Minibinder design against a Corynebacterium argentoratense DUF4352 protein

The site on the DUF4352 domain-containing protein from Corynebacterium argentoratense posed a problem of mixed chemistry. Its loops and strands set leucines and prolines among small, polar and acidic residues, so a binder had to cover nonpolar surface without leaving buried polar groups unpaired. All structures and outcomes here were computed by a prediction model, not measured, and real binding may differ.

Target sequence: MVVISGTIAATCLVACGDDSQDTSDTLVVTAQPTNPDNPDPAPFVAQQVEPIVAPTLYEPIHDPGLNVDWTLRGVSAAPIGGIVVHVDVKNLNESALPTDVVKATLKTTGYNGQSTNIEPLGEGQSGVQSGLDLPLGSGATTNLDFAFNTTVGNVNAAELQVGNVIFKGSLNI

Starting minibinder, 71 residues: QRVRVEIPLRDFRRIVFDVDLDYGYAYPYEDFYYYYYPPVNDGGRRYYRFALYYKDDDGDLWQQRVRVYYD

This is the structural model for those sequences.
């Protein structure tokens, strides 16, 4: 069974038997993409910065703390429970982006202006793998899912923080 | 012991590769790069993890993460 992170579609075809060739001309690559002008970059280091409120929900937003660009893609119902917030991340560092720096929080604002923190959901509760579970190579973009314990109708007045960027408004874009 | 994996991408593109389930090697049908990670055992569910890298039509680099479950 094949599970594709950051997408919903999964396809697994069984290649039965030997294809009668002992030699393979397939490429096997065991290294993450690096900048060829800097093949041994310094390890990733996050910078401490104040969170930035995104000026728009519809453009990539630079995170100077992580040196990545975040792009909000929207929200959908999760397969098992809750919602999935879809976010793309582009790694602008010359080293790989570690998994543990990729975090998201969600708040919603009630009728009286009160903020409510929304519980994140794990894969067992939502049916999706949240965040980045493998390092992201230099210069690459990936699709991320963040699962939360709410409904798609409840995120029209939301604050989604990914890394050091806050997307404020309706996540139904 | 080999399974063929097809991964649908945006704009009707796809990546096709074979996985040797005994060793976790990937054998691409098209030019792309990947990184192999040690297999995971999560409550008796075992899988290999791959980070696949490809360029889109604009030349932008993308990562697609894939799990391949095996028994």
């Amino acid at each position: 069974m094949v599970v594709i992170s950051g997408t919903i579609a999964a396809t697994c075809l069984v290649a039965c038997g030997d294809d009668s060739q002992d030699t393979s001309d397939t490429l096997v690559v065991t290294a993450q993409p690096t900048n060829p002008d800097n093949p041994d970059p310094a390890p990733f280091v996050a910078q401490q910065v104040e969170p930035i409120v995104a000026p728009t929900l519809y453009e990539p937003i630079h995170d100077p703390g992580l040196n990545v660009d975040w792009t909000l893609r929207g929200v959908s119902a999760a397969p098992i429970g809750g919602i999935v917030v879809h976010v793309d991340v582009k790694n602008l560092n010359e080293s790989a982006l570690p998994t543990d720096v990729v975090k998201a929080t969600l708040k919603t604002t009630g009728y009286n202006g009160q903020s409510t923190n929304i519980e994140p959901l794990g894969e067992g509760q939502s049916g999706v793998q949240s965040g980045l579970d493998l390092p992201l190579g230099s210069g690459a973009t990936t699709n991320l899912d963040f699962a939360f314990n709410t409904t798609v109708g409840n995120v029209n007045a939301a604050e989604l923080q990914v890394g050091n960027v806050i997307f404020k408004g309706s996540l139904n874009i | 012991q080999r399974v063929r994996v097809e991964i649908p991408l945006r704009d009707f593109r796809r990546i096709v590769f074979d996985v040797d389930l005994d060793y976790g090697y990937a054998y691409p049908y098209e030019d792309f790069y990947y990184y192999y990670y040690p297999p995971v055992n999560d409550g008796g569910r075992r899988y290999y993890r791959f980070a696949l890298y490809y360029k889109d039509d604009d030349g932008d680099l993308w990562q697609q993460r894939v799990r391949v479950y095996y028994d």

In the starting model, the binder's seventh strand paired with the target backbone at T141, and nearby binder side chains gathered around target L134. Each step applied several swaps to the best design so far, and they were carried forward only if the result outperformed it.

Step 1. Y27F/Y37D/A51V underperformed the starting design in silico. Binder Y37, on strand 4, had rested against target L134 and P135, whereas aspartate reached only L134. V51 on strand 6 made closer contact with that leucine, and F27 on strand 3 grazed target L27. Replacing a ring with a charge beside nonpolar residues was a plausible cost, though that swap was not isolated.

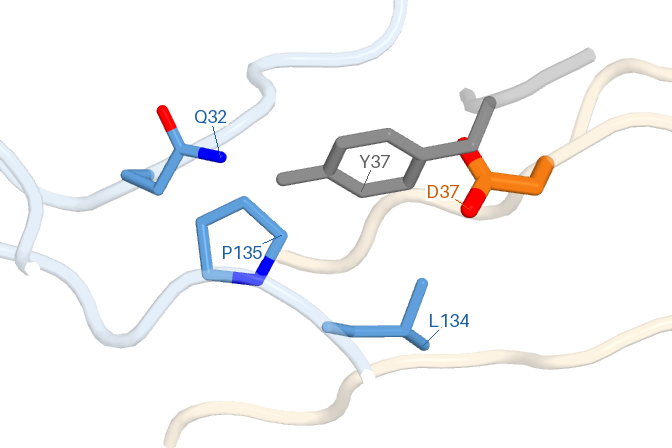
Y37D beside target Q32, L134 and P135, with the old side chain in gray, the new one in orange and target residues in blue. These views use one predicted model apiece and draw its polar contacts as dashes; the text counts only contacts that most of the models share.

Step 2. A26W/N41R performed about level with the starting design and was not kept. Neither binder position, 26 in a loop or 41 on strand 5, held a steady target contact before or after. The binder shifted, and its W62 left target D88 at no evident cost.

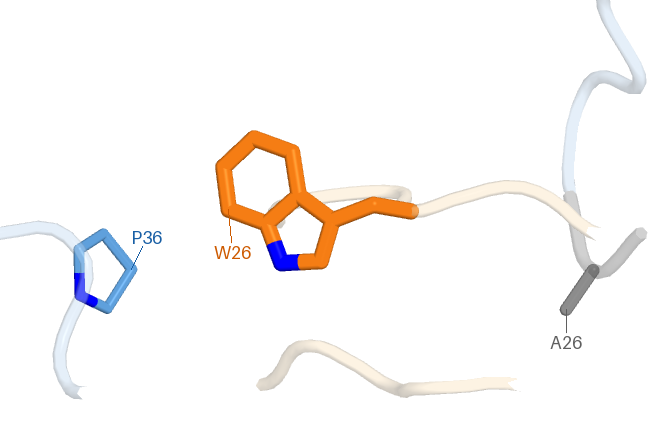
A26W near target P36, with the old binder overlaid on the new pose.

Step 3. With E6L/P28K/R49Q, computed performance was essentially unchanged, so the starting design stayed. On strand 6, glutamine lay against target L134 as R49 had. L6 on strand 1 made no lasting contact, and K28 on strand 3 only brushed target D25. New hydrogen bonds elsewhere, to target G6, T7 and A31, brought no net benefit.

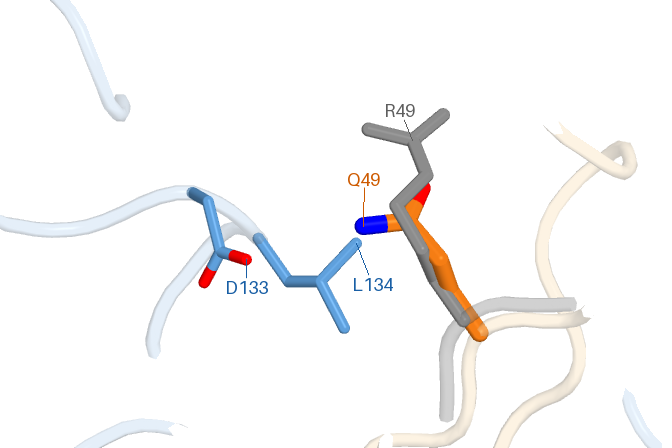
R49Q beside target D133 and L134.

Step 4. D20V/A26W/P28Y outperformed the starting design in silico and became the best design so far. None of these positions had steadily touched the target. Now binder W26 lay along target P33, T34, N35 and P36, while Y28 met P36 and hydrogen-bonded to target D37. Binder Y33 joined the same loop, but V20 on strand 2 stayed out of contact. Aromatic faces generally suit proline rings. Since A26W had found no partner in step 2, the tryptophan probably needed help, most plausibly from Y28.

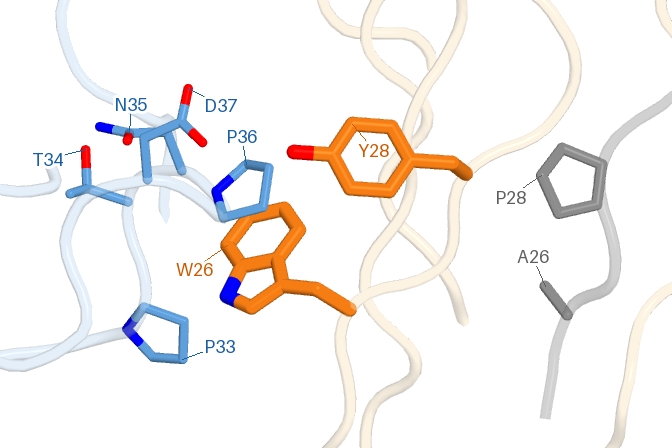
A26W/P28Y with target P33 through D37, the old binder overlaid on the new pose.

Step 5. R49I/R67Q underperformed the step 4 design by a wide margin. On strand 7, glutamine gave up the salt bridge from R67 to target E123. Isoleucine still touched target L134 but could not replace the hydrogen bond that R49 made in this design to the backbone of target D133. The binder adopted a different pose, perhaps because both polar links went together.

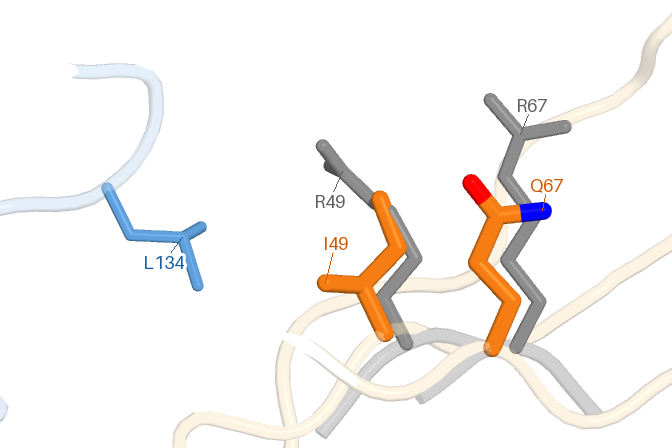
R49I/R67Q with target L134, the old binder superimposed on the new pose.

Step 6. A large computed drop followed R49A/A51M/L61A. Binder A49 lost target D133 and L134, although M51 now leaned on the leucine. On strand 7, A61 retained the backbone pairing with target T141 and contact with A140, but fell short of G139. The pose changed, suggesting that methionine could not make up for two shortened side chains.

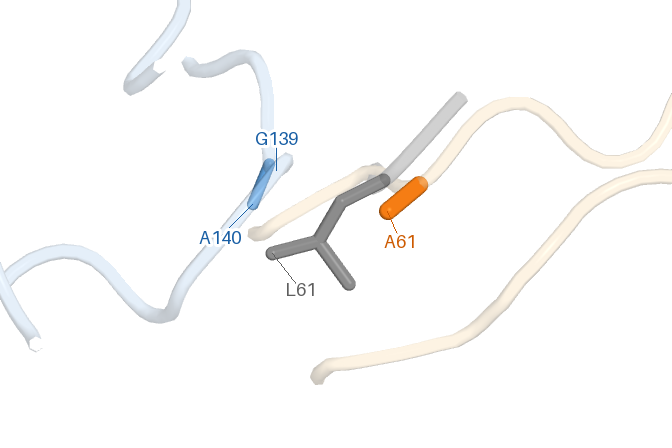
L61A with target G139 and A140, the old binder overlaid on the new pose.

Step 7. Y37D/R49V heavily underperformed in silico. Where binder Y37 had covered target L134 and P135, aspartate held no steady contact. Valine stayed against L134 without the hydrogen bond to target D133, and the binder sat differently. As in step 1, a carboxylate seemed a poor match for this nonpolar patch, though V49 may have shared the blame.

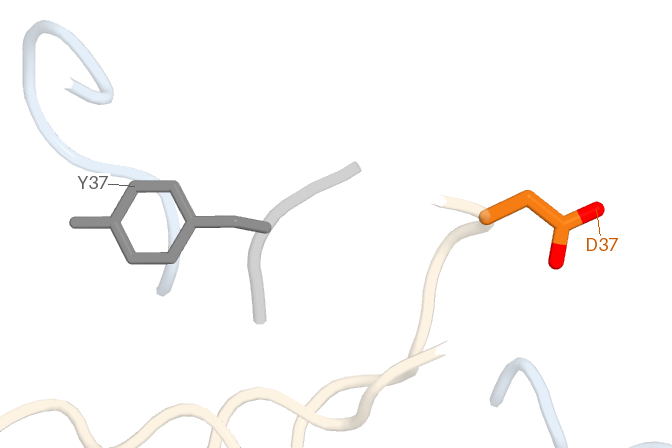
Y37D with the old binder overlaid on the new pose and no target residue near enough to draw.

Step 8. The Y37K/Q63E/R65A variant fell far below the best design so far. Binder R65, on strand 7, had formed a salt bridge with target D133, hydrogen-bonded to Q129 and the N143 backbone, and lain across L132 and L134. Alanine did none of this. Binder K37 and, on strand 7, E63 both lost target P135, and the pose changed. Removing the arginine was probably the largest cost.

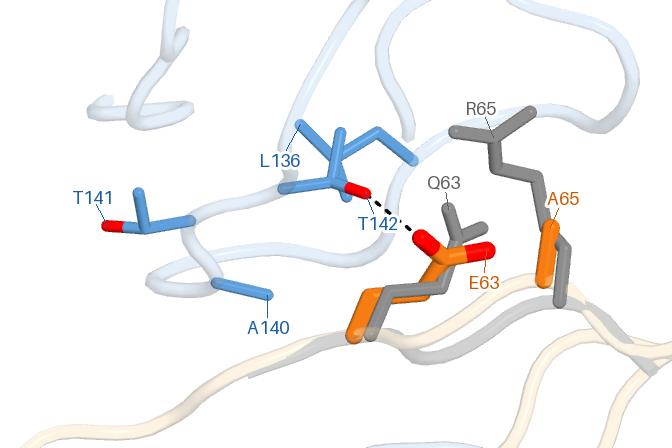
Q63E/R65A with target L136, A140, T141 and T142, the old binder superimposed on the new pose.

Step 9. In silico, R49Q/F50L/Y53F underperformed. On strand 6, F53 still covered target G137 and A140 but lacked the hydroxyl that had bonded to the G137 backbone. Binder Q49 lost the bond to target D133, while L50 skimmed target L134 as F50 had. R49Q had been tolerated in step 3, which pointed tentatively to the missing hydroxyl, although that was a different background.

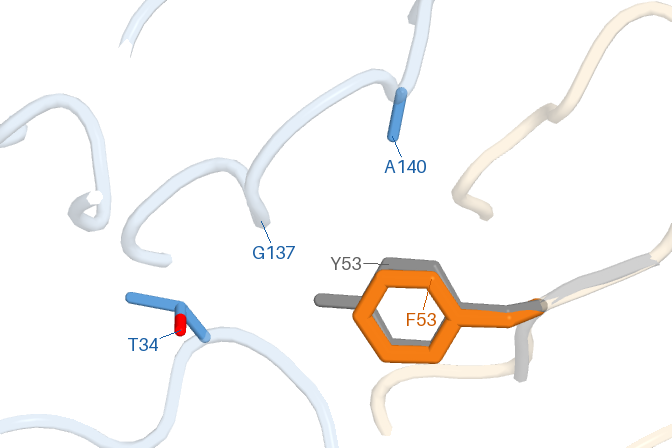
Y53F with target T34, G137 and A140, the old binder overlaid on the new pose.

Step 10. W26L/L61T also underperformed the step 4 design. Leucine in the binder loop kept none of the tryptophan's contacts with target P33 through P36. Binder T61 preserved the backbone pairing but lost target G139, and the pose changed. Both positions apparently benefited from more nonpolar surface.

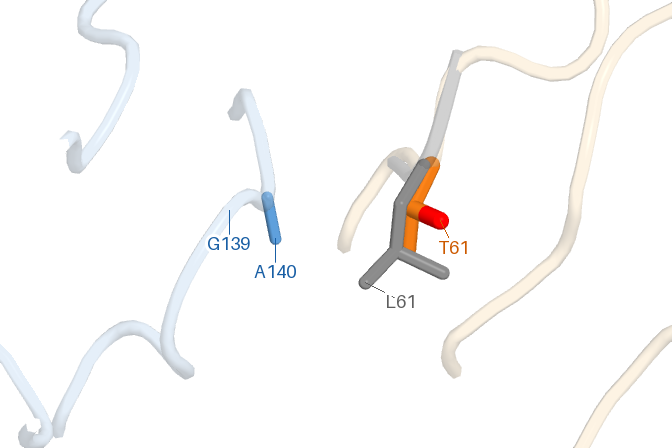
L61T with target G139 and A140, the old binder overlaid on the new pose.

Step 11. For L61F/R65F/R67Y, the model predicted severe underperformance. Binder F61 kept the leucine's contacts, and F65 still covered target L132 and L134 while adding T142. However, the hydrogen bonds of R65 vanished, along with the salt bridges to target D133 and E123. A new hydrogen bond from Y67 to D133 did not rescue the design, suggesting that this acidic region needed more than aromatic bulk.

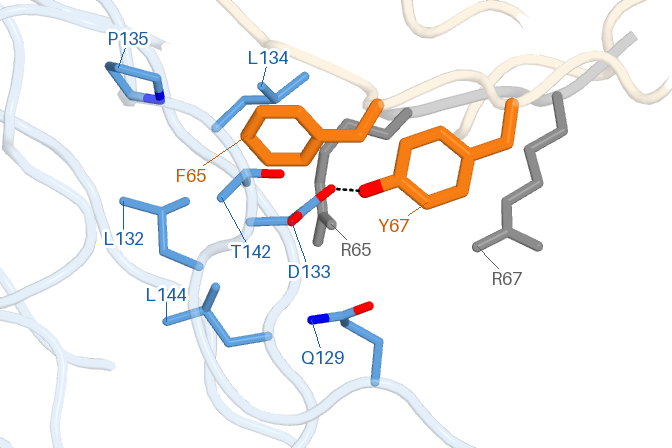
R65F/R67Y among target Q129, L132, D133, L134, P135, T142 and L144.

Step 12. R10I/Y37K/L61A underperformed the best design so far. The loop swap R10I removed a positive charge near target R73, and K37 bonded to the target D133 backbone. Against that, K37 lost target P135, A61 lost target G139, and the binder settled differently. The lost packing presumably outweighed any electrostatic relief.

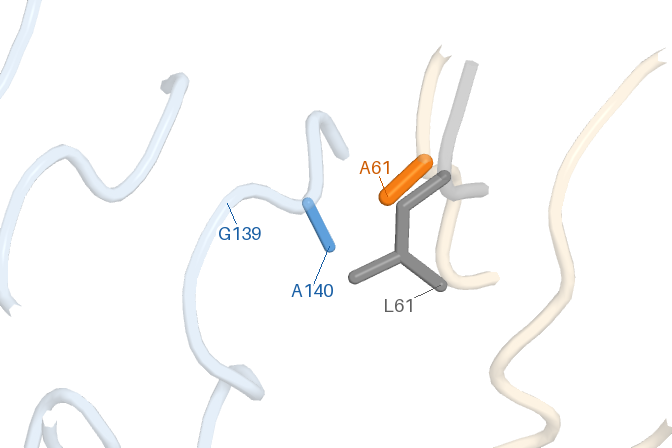
L61A beside target G139 and A140, the old binder superimposed on the new pose.

Step 13. The pair Y28P/Y37F underperformed in silico. Restoring proline removed the contacts of binder Y28 with target P36 and D37, and binder Y33 slipped off N35. Meanwhile F37 kept target L134 and P135 and added A31 and P33, making the loss of Y28 the likelier cause.

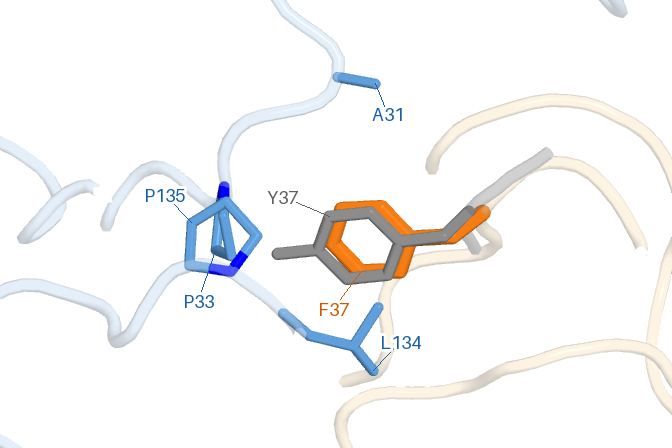
Y37F with target A31, P33, L134 and P135, the old binder overlaid on the new pose.

Step 14. F12G/Q63A outperformed the step 4 design in silico and replaced it as the best design so far. Alanine shed the glutamine's side-chain contacts with target P135, L136 and T142 but kept its backbone bonds to T141 and T142. Binder position 12, on strand 2, had no steady contact either way. As the pose shifted, R4 on strand 1 paired with the backbone of target V14, and Y37 reached target P33. The smaller residues may have permitted this rearrangement, but neither swap could be credited alone.

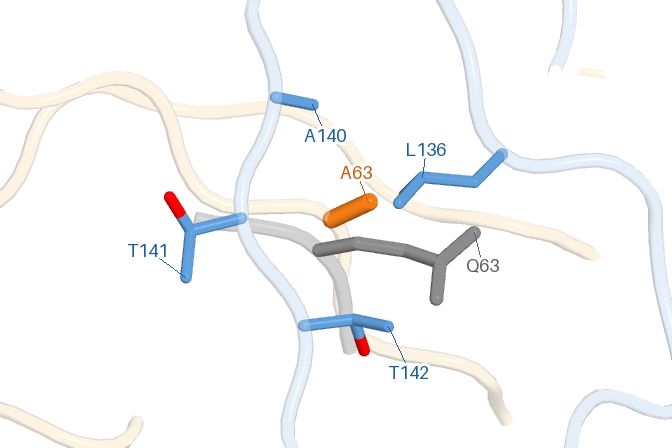
Q63A with target L136, A140, T141 and T142, the old binder overlaid on the new pose.

Step 15. Q1R/Q64T/R65K greatly underperformed the step 14 design. There, binder R65 had engaged target G6, T7, I8 and G131 as well as its earlier partners. Lysine kept only the bond to Q129, suggesting that charge could not substitute for arginine's broad, flat hydrogen-bonding group. The neighbouring T64 lost target I8, the terminal R1 lost a faint touch on target D18, and binder R4 came away from V14.

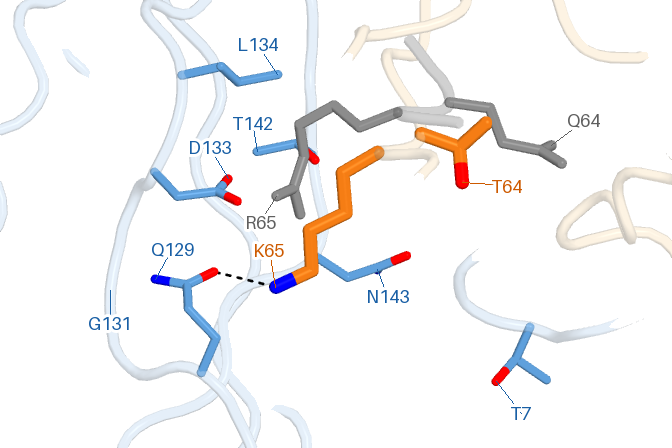
Q64T/R65K among target T7, Q129, G131, D133, L134, T142 and N143.

Step 16. R2I/K55Y underperformed in silico and was dropped. On strand 1, R2 had lain against target C16 and paired with its backbone, while isoleucine did neither. Binder position 55, on strand 6, remained out of contact, and W62 lost target N143. Fraying at the end of the paired strand was a possible explanation.

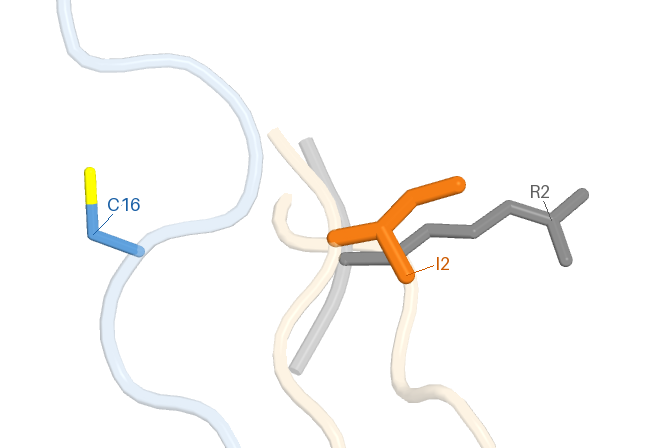
R2I beside target C16.

The best design overall came from step 14. It carried F12G/D20V/A26W/P28Y/Q63A and far outperformed the start in silico, with a confidently predicted interface.

Final sequence: QRVRVEIPLRDGRRIVFDVVLDYGYWYYYEDFYYYYYPPVNDGGRRYYRFALYYKDDDGDLWAQRVRVYYD

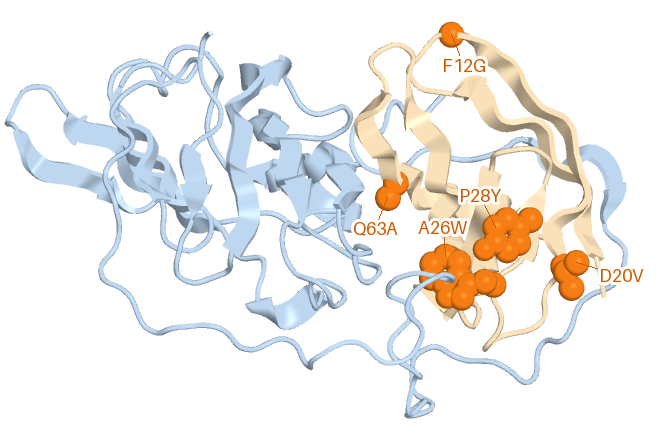
The final complex, with the target in pale blue, the binder in pale orange and side chains that differ from the start as orange spheres.

The predictions favored a binder that paired backbones with the target, through positions 61 and 63 at target T141 and T142, and through strands 1 and 7 along target I8 to C16. They favored arginines at binder 65 and 67, facing target D133 and E123, and the aromatics W26 and Y28 on the target loop from P33 to P36. Around these, they favored a ring at binder 37 and arginine at 49 over target L134, tyrosine at 53 by target G137, and leucine at 61 by G139. Alanine sufficed at 63, at least alongside G12. With the caveat that swaps came in groups, the predictions argued against a charge at 37, smaller side chains at 26, 28 or 61, aliphatic residues at 49, isoleucine at 2, and replacing R65, even with lysine.